The target was a carrier domain-containing protein from Streptomyces: MNIREEVVTVLRGIGFRDDELTDGTVLAADLGIDSTELVEIVVALEQHFGIRVDMDEEGAFRTFGDLVACADRLMSVREG

The starting antibody Fv, with its heavy (HC) and light (LC) chains each numbered sequentially, was: VH: QVQLQQSGPELEKPGASVKISCKASGYTYTFYRVNWVKQSHGKSLEWIGLISTLFDVTSYNQKFRGKATLTVDKSSSTAYMDLLSLTSEDSAVYFCARFGFGRKARIYWGSGTPVTVSS VL: DIELTQSPAIMSASPGEKVTMTCSASSSDIYIHWYQQKSGTSPKRWIYDTSNLASGVPGRFSGSGSGNSYSLTISSVEAEDDATYYCQQHVDYTWTFGSGTKVEIK

The predicted pose of the binder on its target:
């Protein structure tokens, strides 16, 4: 499983283009994602991967790379 | 091409209810929010509320709580607004707008549904 | 709730004039969008995220501002700019529109 490609797949389904999704892409400043949209994106990732994200424990998701890193970590724990 | 088809004009009596529909065709994303906007003749735009298709979460302008009820049928890509207990003050054009996420998302407006409440 | 106050409510301009309209927000640190609406039509997104022109918007339009104060400027108005302009913002499931500035081109 390529975690990054699966996260891109989820975000593509929400309407983002692949070329605007890099590890340094700032979710709020670059994509204009607000806090309620971020919560909904996180829920979409939970459903896609079959994981549970505790947003209080994970801290702030500032970049696209943060979303990928979170999914990668939680999938390793879940499967490992 | 994405099209938002709103239901046709409504002529109603005071005290009646009306259900306005907003159907998307050619829609390309799996998640979206639908907003509803009122514009009385010659007046400014007034936000009524939104519904999020992921959670079926609704958020209303307090002015419209008890007046408007928002629902969505995801399988038909159709959003609905019920207006209850109509008065002449409800006479307006009602727009739906469907948005993707973020500031680069495409924004699609319906053509508007006129509602006239006889006095 | 956030309030958006637009000024002026109505303005007239001759072709070639520079016009500026303002949108004051009751809260800071928000994104302001601007919509153009011509009579009998749906609103169109004109400027998004304070200063970015929507696709197809002429370069004579610009947006600026921060905190509680935002503006839309037309550097040299043309007849086609005759419309009402609304500022709008959304935060956490809430949308707010300003009352609009009607621009009449003589």
């Amino acid at each position: 499983m390529n975690i990054r490609e699966e996260v891109v797949t989820v975000l593509r389904g929400i309407g983002f283009r692949d070329d605007e999704l890099t590890d340094g892409t700032v979710l709020a400043a670059d994509l204009g994602i607000d806090s309620t949209e971020l919560v909904e994106i996180v829920v979409a990732l939970e459903q896609h991967f079959g994981i549970r994200v505790d947003m209080d424990e994970e801290g702030a998701f500032r970049t696209f790379g943060d979303l990928v890193a979170c999914a990668d970590r939680l999938m390793s724990v879940r499967e490992g | 091409q994405v099209q938002l088809q709103q239901s046709g004009p409504e002529l109603e009596k005071p005290g009646a209810s009306v259900k306005i529909s907003c159907k998307a065709s050619g829609y390309t994303y799996t998640f979206y929010r639908v907003n509803w906007v009122k514009q009385s003749h010659g007046k400014s735009l007034e936000w009524i509320g939104l519904i999020s298709t992921l959670f079926d979460v609704t958020s209303y302008n307090q002015k419209f709580r008890g007046k408007a009820t928002l629902t969505v049928d995801k399988s038909s890509s159709t959003a609905y607004m019920d207006l209850l207990s109509l008065t002449s003050e409800d006479s307006a054009v009602y727009f739906c707008a469907r948005f993707g996420f973020g500031r680069k998302a495409r924004i699609y407006w319906g053509s508007g549904t006129p509602v006239t409440v006889s006095s | 709730d956030i309030e958006l106050t637009q000024s002026p409510a109505i303005m007239s301009a001759s072709p070639g004039e520079k016009v500026t309209m303002t949108c004051s927000a009751s809260s800071s640190d928000i994104y302001i969008h601007w919509y153009q609406q011509k009579s009998g039509t749906s609103p169109k997104r004109w400027i998004y995220d304070t200063s970015n022109l929507a696709s197809g918007v002429p370069g004579r339009f610009s947006g600026s501002g921060s905190g509680n104060s935002y503006s839309l400027t037309i550097s040299s108005v043309e007849a086609e700019d005759d419309a009402t302009y609304y500022c709008q913002q959304h935060v956490d499931y809430t949308w707010t529109f300003g009352s609009g500035t009607k621009v009449e081109i003589k």

All structures and binding outcomes here came from a model's predictions, and none was measured experimentally.

The first mutant carried HC Phe101Leu in CDR-H3, where the phenylalanine lay against target Ile14, Phe16, Glu37, Glu40 and Ile41. The substitution was computed to be about neutral, and the parent sequence stayed as it was. Leucine still reached target Ile14, Glu37 and Ile41, suggesting that this partly hydrophobic patch did not need an aromatic ring.

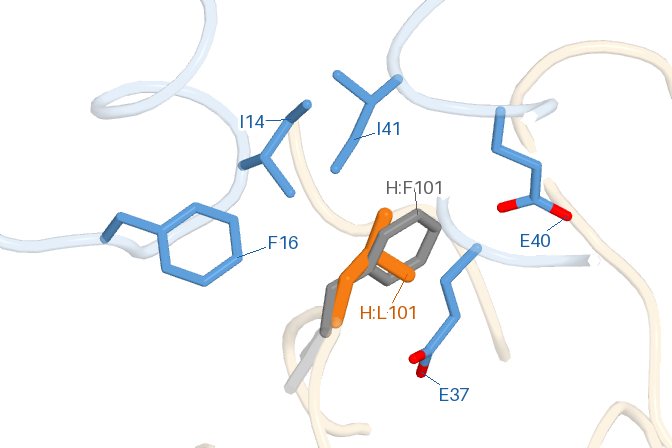
HC Phe101Leu beside target Ile14, Phe16, Glu37 and Ile41, with the old side chain gray, the new one orange and target residues blue. Here and below, any dashes link polar atoms that lie close in one sampled model; the text counts only contacts that most of the models share.

HC Phe101Leu was then combined with HC Phe31Tyr, HC Lys104Ile and LC Tyr93Thr. HC Phe31 had touched target Ile14 and Ala44, HC Lys104 had grazed target Asp30, and LC Tyr93 had rested on target Thr36 while hydrogen-bonding to Glu40. This set was computed to be strongly unfavorable and was dropped. The model could not place the antibody reliably, leaving no contacts to explain the loss.

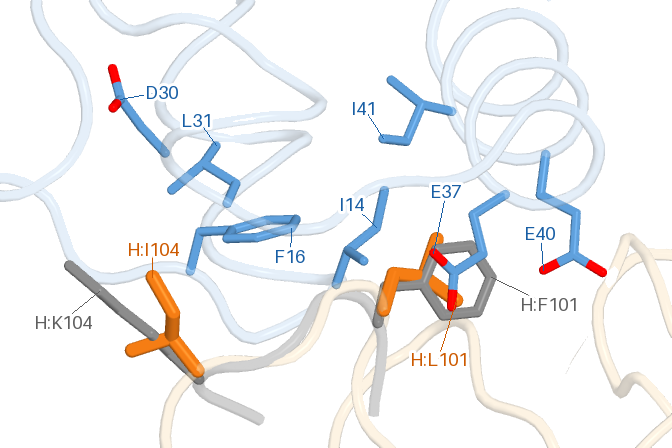
HC Phe101Leu and Lys104Ile with target Ile14, Phe16, Asp30 and Glu37.

Another mutant joined HC Phe31Tyr and Phe101Leu to HC Ala105Gln and LC Asp92Gly. HC Ala105 had made no consistent contact, while LC Asp92 had hydrogen-bonded to target Ser35, touched Thr36 and sat near Asp34. Computed to be favorable, it became the parent sequence. HC Tyr31 kept the old packing and added a backbone hydrogen bond with target Gly13, and HC Gln105 bonded to the backbone of target Gly15. LC Gly92 made little contact, but removing a carboxylate near target Asp34 plausibly eased repulsion. No single substitution could be credited.

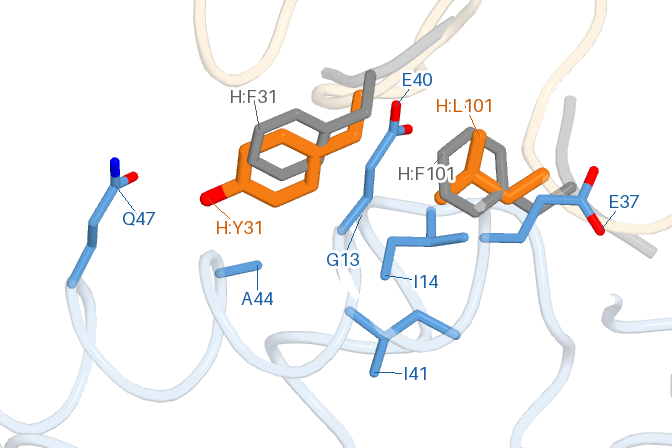
HC Phe101Leu and Phe31Tyr with target Gly13, Ile14, Glu37 and Ala44.

Next came HC Tyr31Leu, Arg33Tyr, Leu54Asp and Gly102Phe. On the target, HC Tyr31 had contacted Gly13, Ile14 and Ala44, and HC Arg33 had bonded to Thr36 and formed salt bridges with Glu37 and Glu40. HC Leu54 had covered target Glu40, Val43 and Ala44, and the HC Gly102 backbone had bonded to target Glu37. The result was computed to be highly unfavorable and was discarded. No dependable binding mode emerged. Losing a positive charge and adding a negative one beside an acidic helix may have contributed, as may the bulk at HC 102.

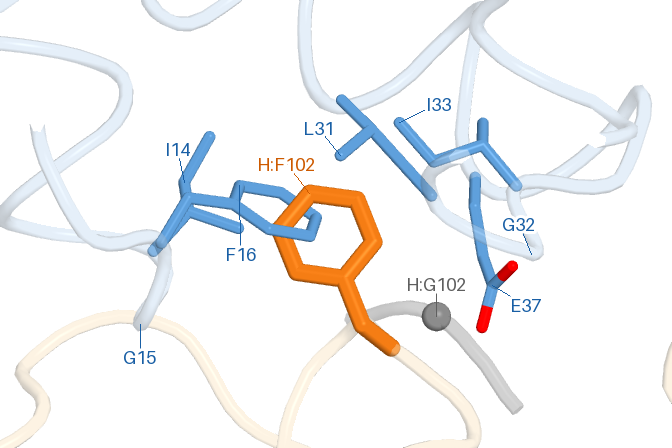
HC Gly102Phe, overlaid on the parent's pose, near target Ile14, Phe16, Leu31 and Glu37.

In CDR-H1, HC Tyr29Phe was paired with HC Tyr31Arg. The first tyrosine had leaned on target Ile14 and Gly15, the second on Ile14 and Ala44. The pair was computed to be very unfavorable, so neither was kept. The complex was too uncertain to read, though a charged arginine would probably fit poorly between those nonpolar target side chains.

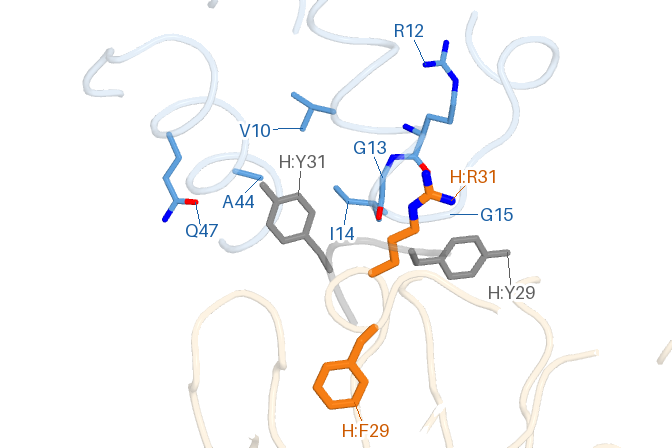
HC Tyr31Arg and Tyr29Phe, overlaid on the parent's pose, with target Val10, Ile14, Gly15 and Ala44.

HC Leu54Ile and Phe55Leu altered two CDR-H2 residues that sat against target Glu40 and Val43, with the leucine also reaching Ala44. Together they were computed to be favorable and entered the parent sequence. Both new side chains touched target Glu40 and Val43, and HC Tyr31 gained packing against target Gly13. The aliphatic pair may have fitted the helix surface better, although the contacts changed little.

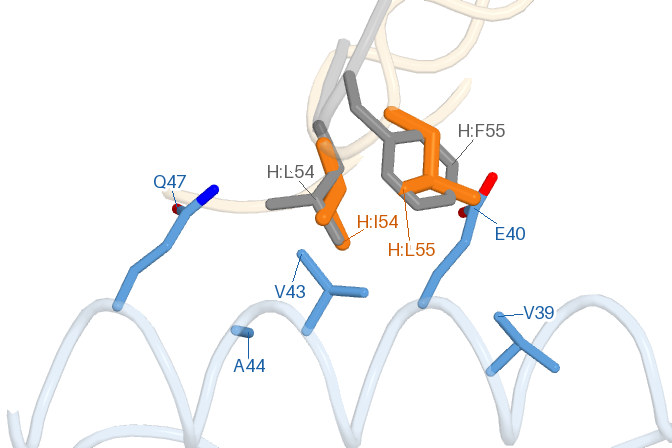
HC Leu54Ile and Phe55Leu with target Glu40, Val43 and Ala44.

The following mutant carried HC Ile54Lys and Lys104Asn with LC Gly92Asn and Tyr93Asn. HC Ile54 had contacted target Glu40 and Val43, and HC Lys104 had bonded to the backbone of target Ala29. LC Gly92 had brushed target Asp34 and Thr36, and LC Tyr93 had rested on that threonine. This combination was computed to be strongly unfavorable and was set aside. Without a trustworthy structure, the cause remained unclear.

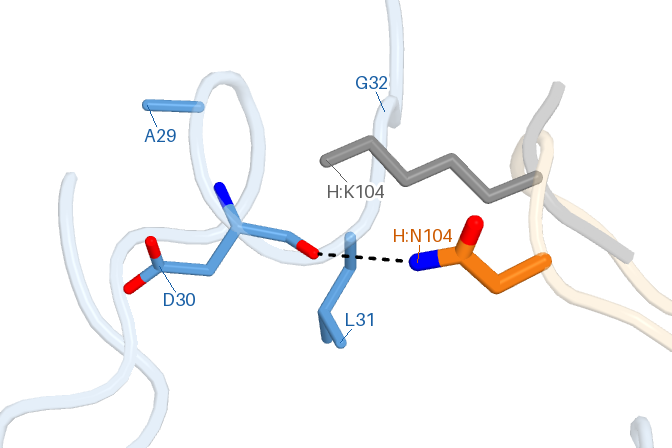
HC Lys104Asn near target Ala29, Asp30, Leu31 and Gly32.

HC Tyr31Phe and Ile54Leu restored two starting residues. The tyrosine had touched target Gly13, Ile14 and Ala44, and the isoleucine target Glu40 and Val43. The reversal was computed to be unfavorable, and the parent sequence stood. HC Phe31 kept the backbone bond to target Gly13 but no longer packed against it, while HC Leu54 regained target Ala44. The tyrosine hydroxyl, isoleucine's branching or both may have given a closer fit.

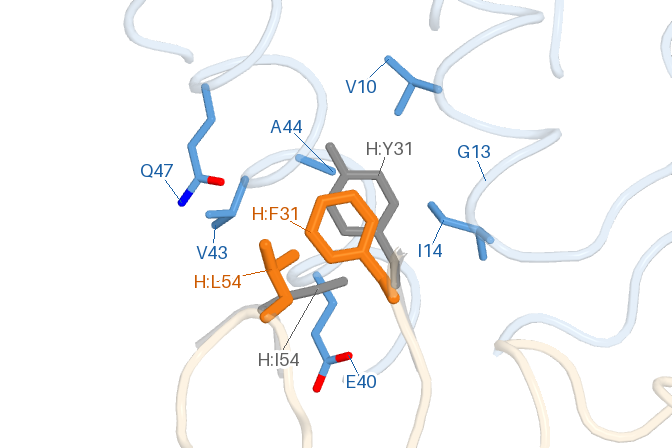
HC Tyr31Phe and Ile54Leu with target Gly13, Ile14, Val43 and Ala44.

HC Gly102Arg was tried alone, replacing the glycine whose backbone bonded to target Glu37. It was computed to be highly unfavorable and was not retained. No reliable complex was obtained, despite the added positive charge near an acidic surface. The loop probably lacked room for a long side chain or relied on glycine's backbone flexibility.

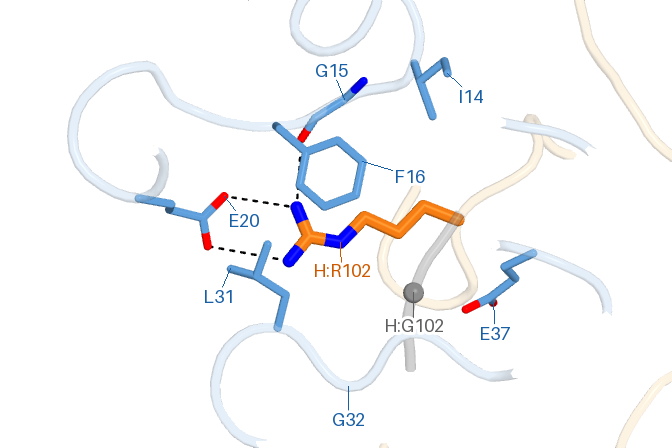
HC Gly102Arg with target Ile14, Phe16, Leu31 and Glu37.

HC Ile54Phe, Leu55Ile and Leu101Pro came together with LC Tyr93Phe. The CDR-H2 pair had covered target Glu40 and Val43, and LC Tyr93 had met target Thr36. HC Leu101 had touched target Ile14 and Glu37, sharing a backbone hydrogen bond with the former. The mutant was computed to be unfavorable and went no further. HC Pro101 kept the packing but lost that bond, possibly because proline has no amide hydrogen and constrains the loop. HC Phe54 traded target Val43 for Ile14 and Ala44, and HC Gln105 lost its bond to target Gly15, so several causes were possible.

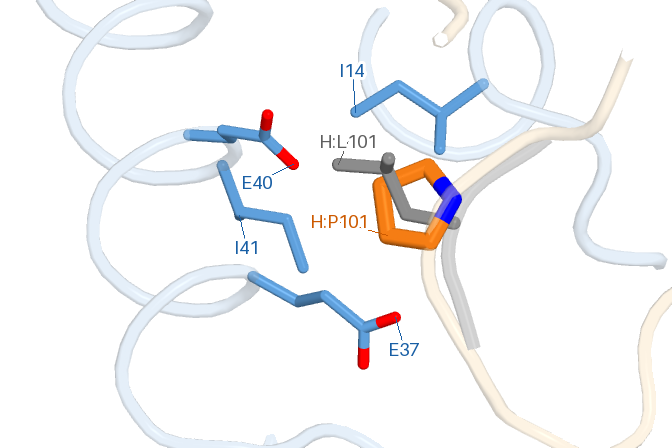
HC Leu101Pro with target Ile14, Glu37, Glu40 and Ile41.

HC Phe99Ser changed a CDR-H3 residue that had no persistent contact with the target. This substitution was computed to be favorable and was carried forward. Serine made no steady contact either, but HC Lys104 gained a hydrogen bond to the backbone of target Asp30. The benefit was presumably indirect, perhaps through the way the loop settled.

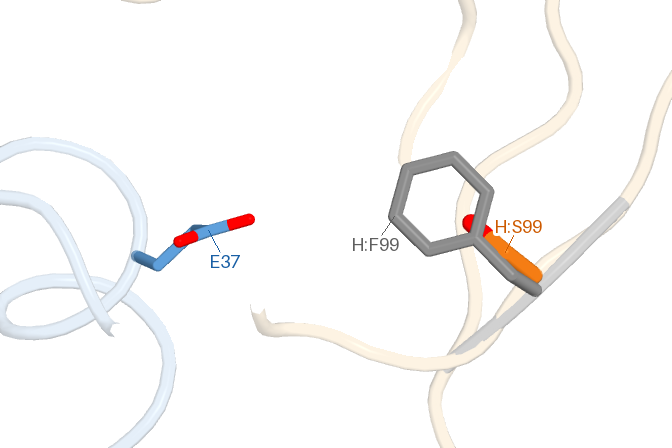
HC Phe99Ser with target Glu37.

HC Arg33Tyr was next paired with LC Tyr93Phe. The arginine had engaged target Thr36, Glu37 and Glu40, and LC Tyr93 had touched target Thr36. Computed to be strongly unfavorable, the pair was rejected. HC Tyr33 merely lay against target Glu37, without the hydrogen bond or salt bridges, whereas LC Phe93 kept target Thr36 and added Glu40. Lost charge pairing was the likeliest explanation, though it was not isolated.

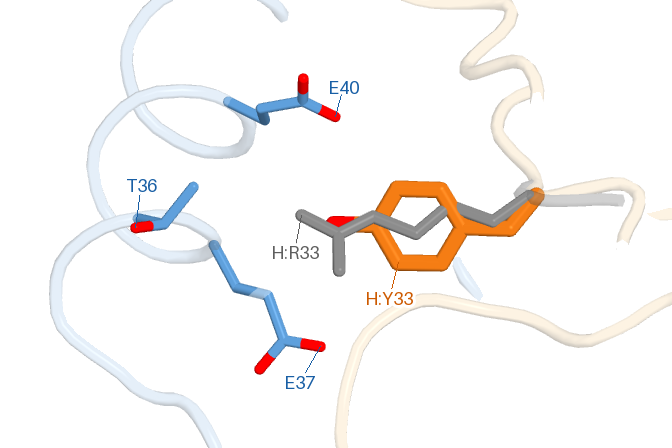
HC Arg33Tyr with target Thr36, Glu37 and Glu40.

HC Tyr29Phe reappeared alongside HC Thr58Ala. The tyrosine had contacted target Ile14 and Gly15, while the threonine had no stable target partner. The outcome was computed to be favorable, and both joined the parent sequence. Neither new residue held a contact, but HC Tyr32 now packed against target Ile14 and bonded to the backbone of Gly13 and Ile14. HC Thr30 and Tyr31 gave up their backbone bonds to target Gly13. CDR-H1 seemed to have rearranged, and the result cast suspicion on HC Tyr31Arg in the earlier pairing.

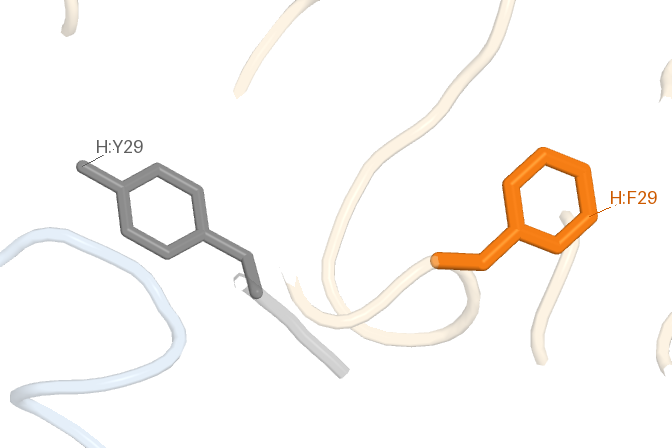
HC Tyr29Phe, with the old binder overlaid on the new pose and no target residue close enough to draw.

HC Tyr32Ser and Gly102Val followed. The tyrosine had bonded to the backbone of target Gly13, Ile14 and Gly15, and the glycine to target Glu37. These substitutions were computed to be unfavorable and were left out. HC Ser32 made no lasting contact. HC Val102 touched target Ile14, Gly15 and Phe16 but lost the Glu37 bond, and neighboring HC Leu101 and Arg103 also lost contacts. The new packing apparently could not offset the disruption in the two loops.

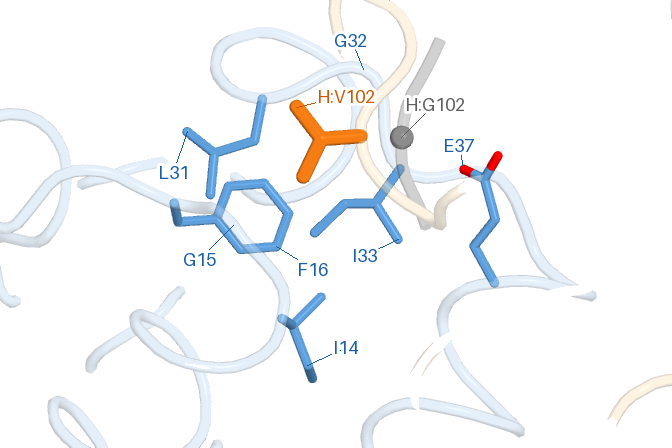
HC Gly102Val with target Ile14, Gly15, Phe16 and Glu37.

HC Tyr31Phe and Tyr32Arg replaced adjacent tyrosines, one nestled against target Val10, Gly13, Ile14 and Ala44, the other bonded to the target backbone from Gly13 to Gly15. This mutant was computed to be unfavorable, leaving the parent sequence unchanged. HC Phe31 lost target Val10 and Gly13, and HC Arg32 lost the bond to target Gly15. Either loss could have mattered.

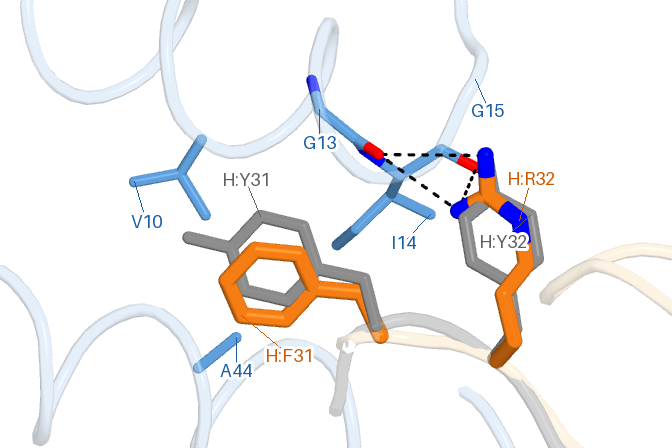
HC Tyr31Phe and Tyr32Arg with target Val10, Gly13, Ile14, Gly15 and Ala44.

The best design carried HC Tyr29Phe, Phe31Tyr, Leu54Ile, Phe55Leu, Thr58Ala, Phe99Ser, Phe101Leu and Ala105Gln, plus LC Asp92Gly. It was computed to be far more favorable than the start, with a confidently predicted interface.

Its sequence was: VH: QVQLQQSGPELEKPGASVKISCKASGYTFTYYRVNWVKQSHGKSLEWIGLISTILDVASYNQKFRGKATLTVDKSSSTAYMDLLSLTSEDSAVYFCARSGLGRKQRIYWGSGTPVTVSS VL: DIELTQSPAIMSASPGEKVTMTCSASSSDIYIHWYQQKSGTSPKRWIYDTSNLASGVPGRFSGSGSGNSYSLTISSVEAEDDATYYCQQHVGYTWTFGSGTKVEIK

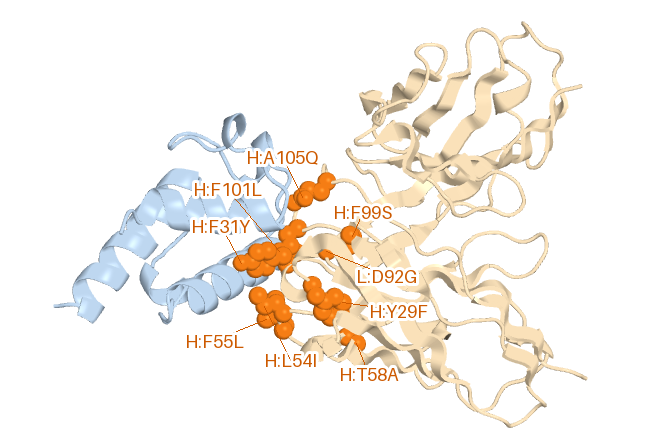
The whole final complex, with the target pale blue, the binder pale orange and side chains that differ from the start as orange spheres.

Overall, the predictions favored a binder that paired with the target's acidic helix and covered the nonpolar surface beside it. That meant arginine at HC 33 for target Glu37 and Glu40, supported by hydrogen bonds from HC Ser52 and the backbone of HC Gly102. Medium aliphatic side chains suited HC 54 and 55 against target Val43, leucine sufficed at HC 101 against target Ile14 and Ile41, and LC Tyr93 covered target Thr36.

The favored design also satisfied exposed target backbone, with HC Tyr32 and Gln105 bonding around target Ile14, and HC Arg103 and Lys104 reaching target Gly32 and Asp30. Tyrosine at HC 31 filled the patch formed by target Val10, Ile14 and Ala44. Positions without direct contact mattered too, as serine at HC 99 showed.

The clearest thing to avoid was arginine in place of HC Gly102, and mutants with valine or phenylalanine there also fared poorly. On evidence from combined substitutions only, the predictions also disfavored losing HC Arg33, replacing the tyrosines at HC 31, HC 32 or LC 93, and putting a charge at HC 54 or proline at HC 101.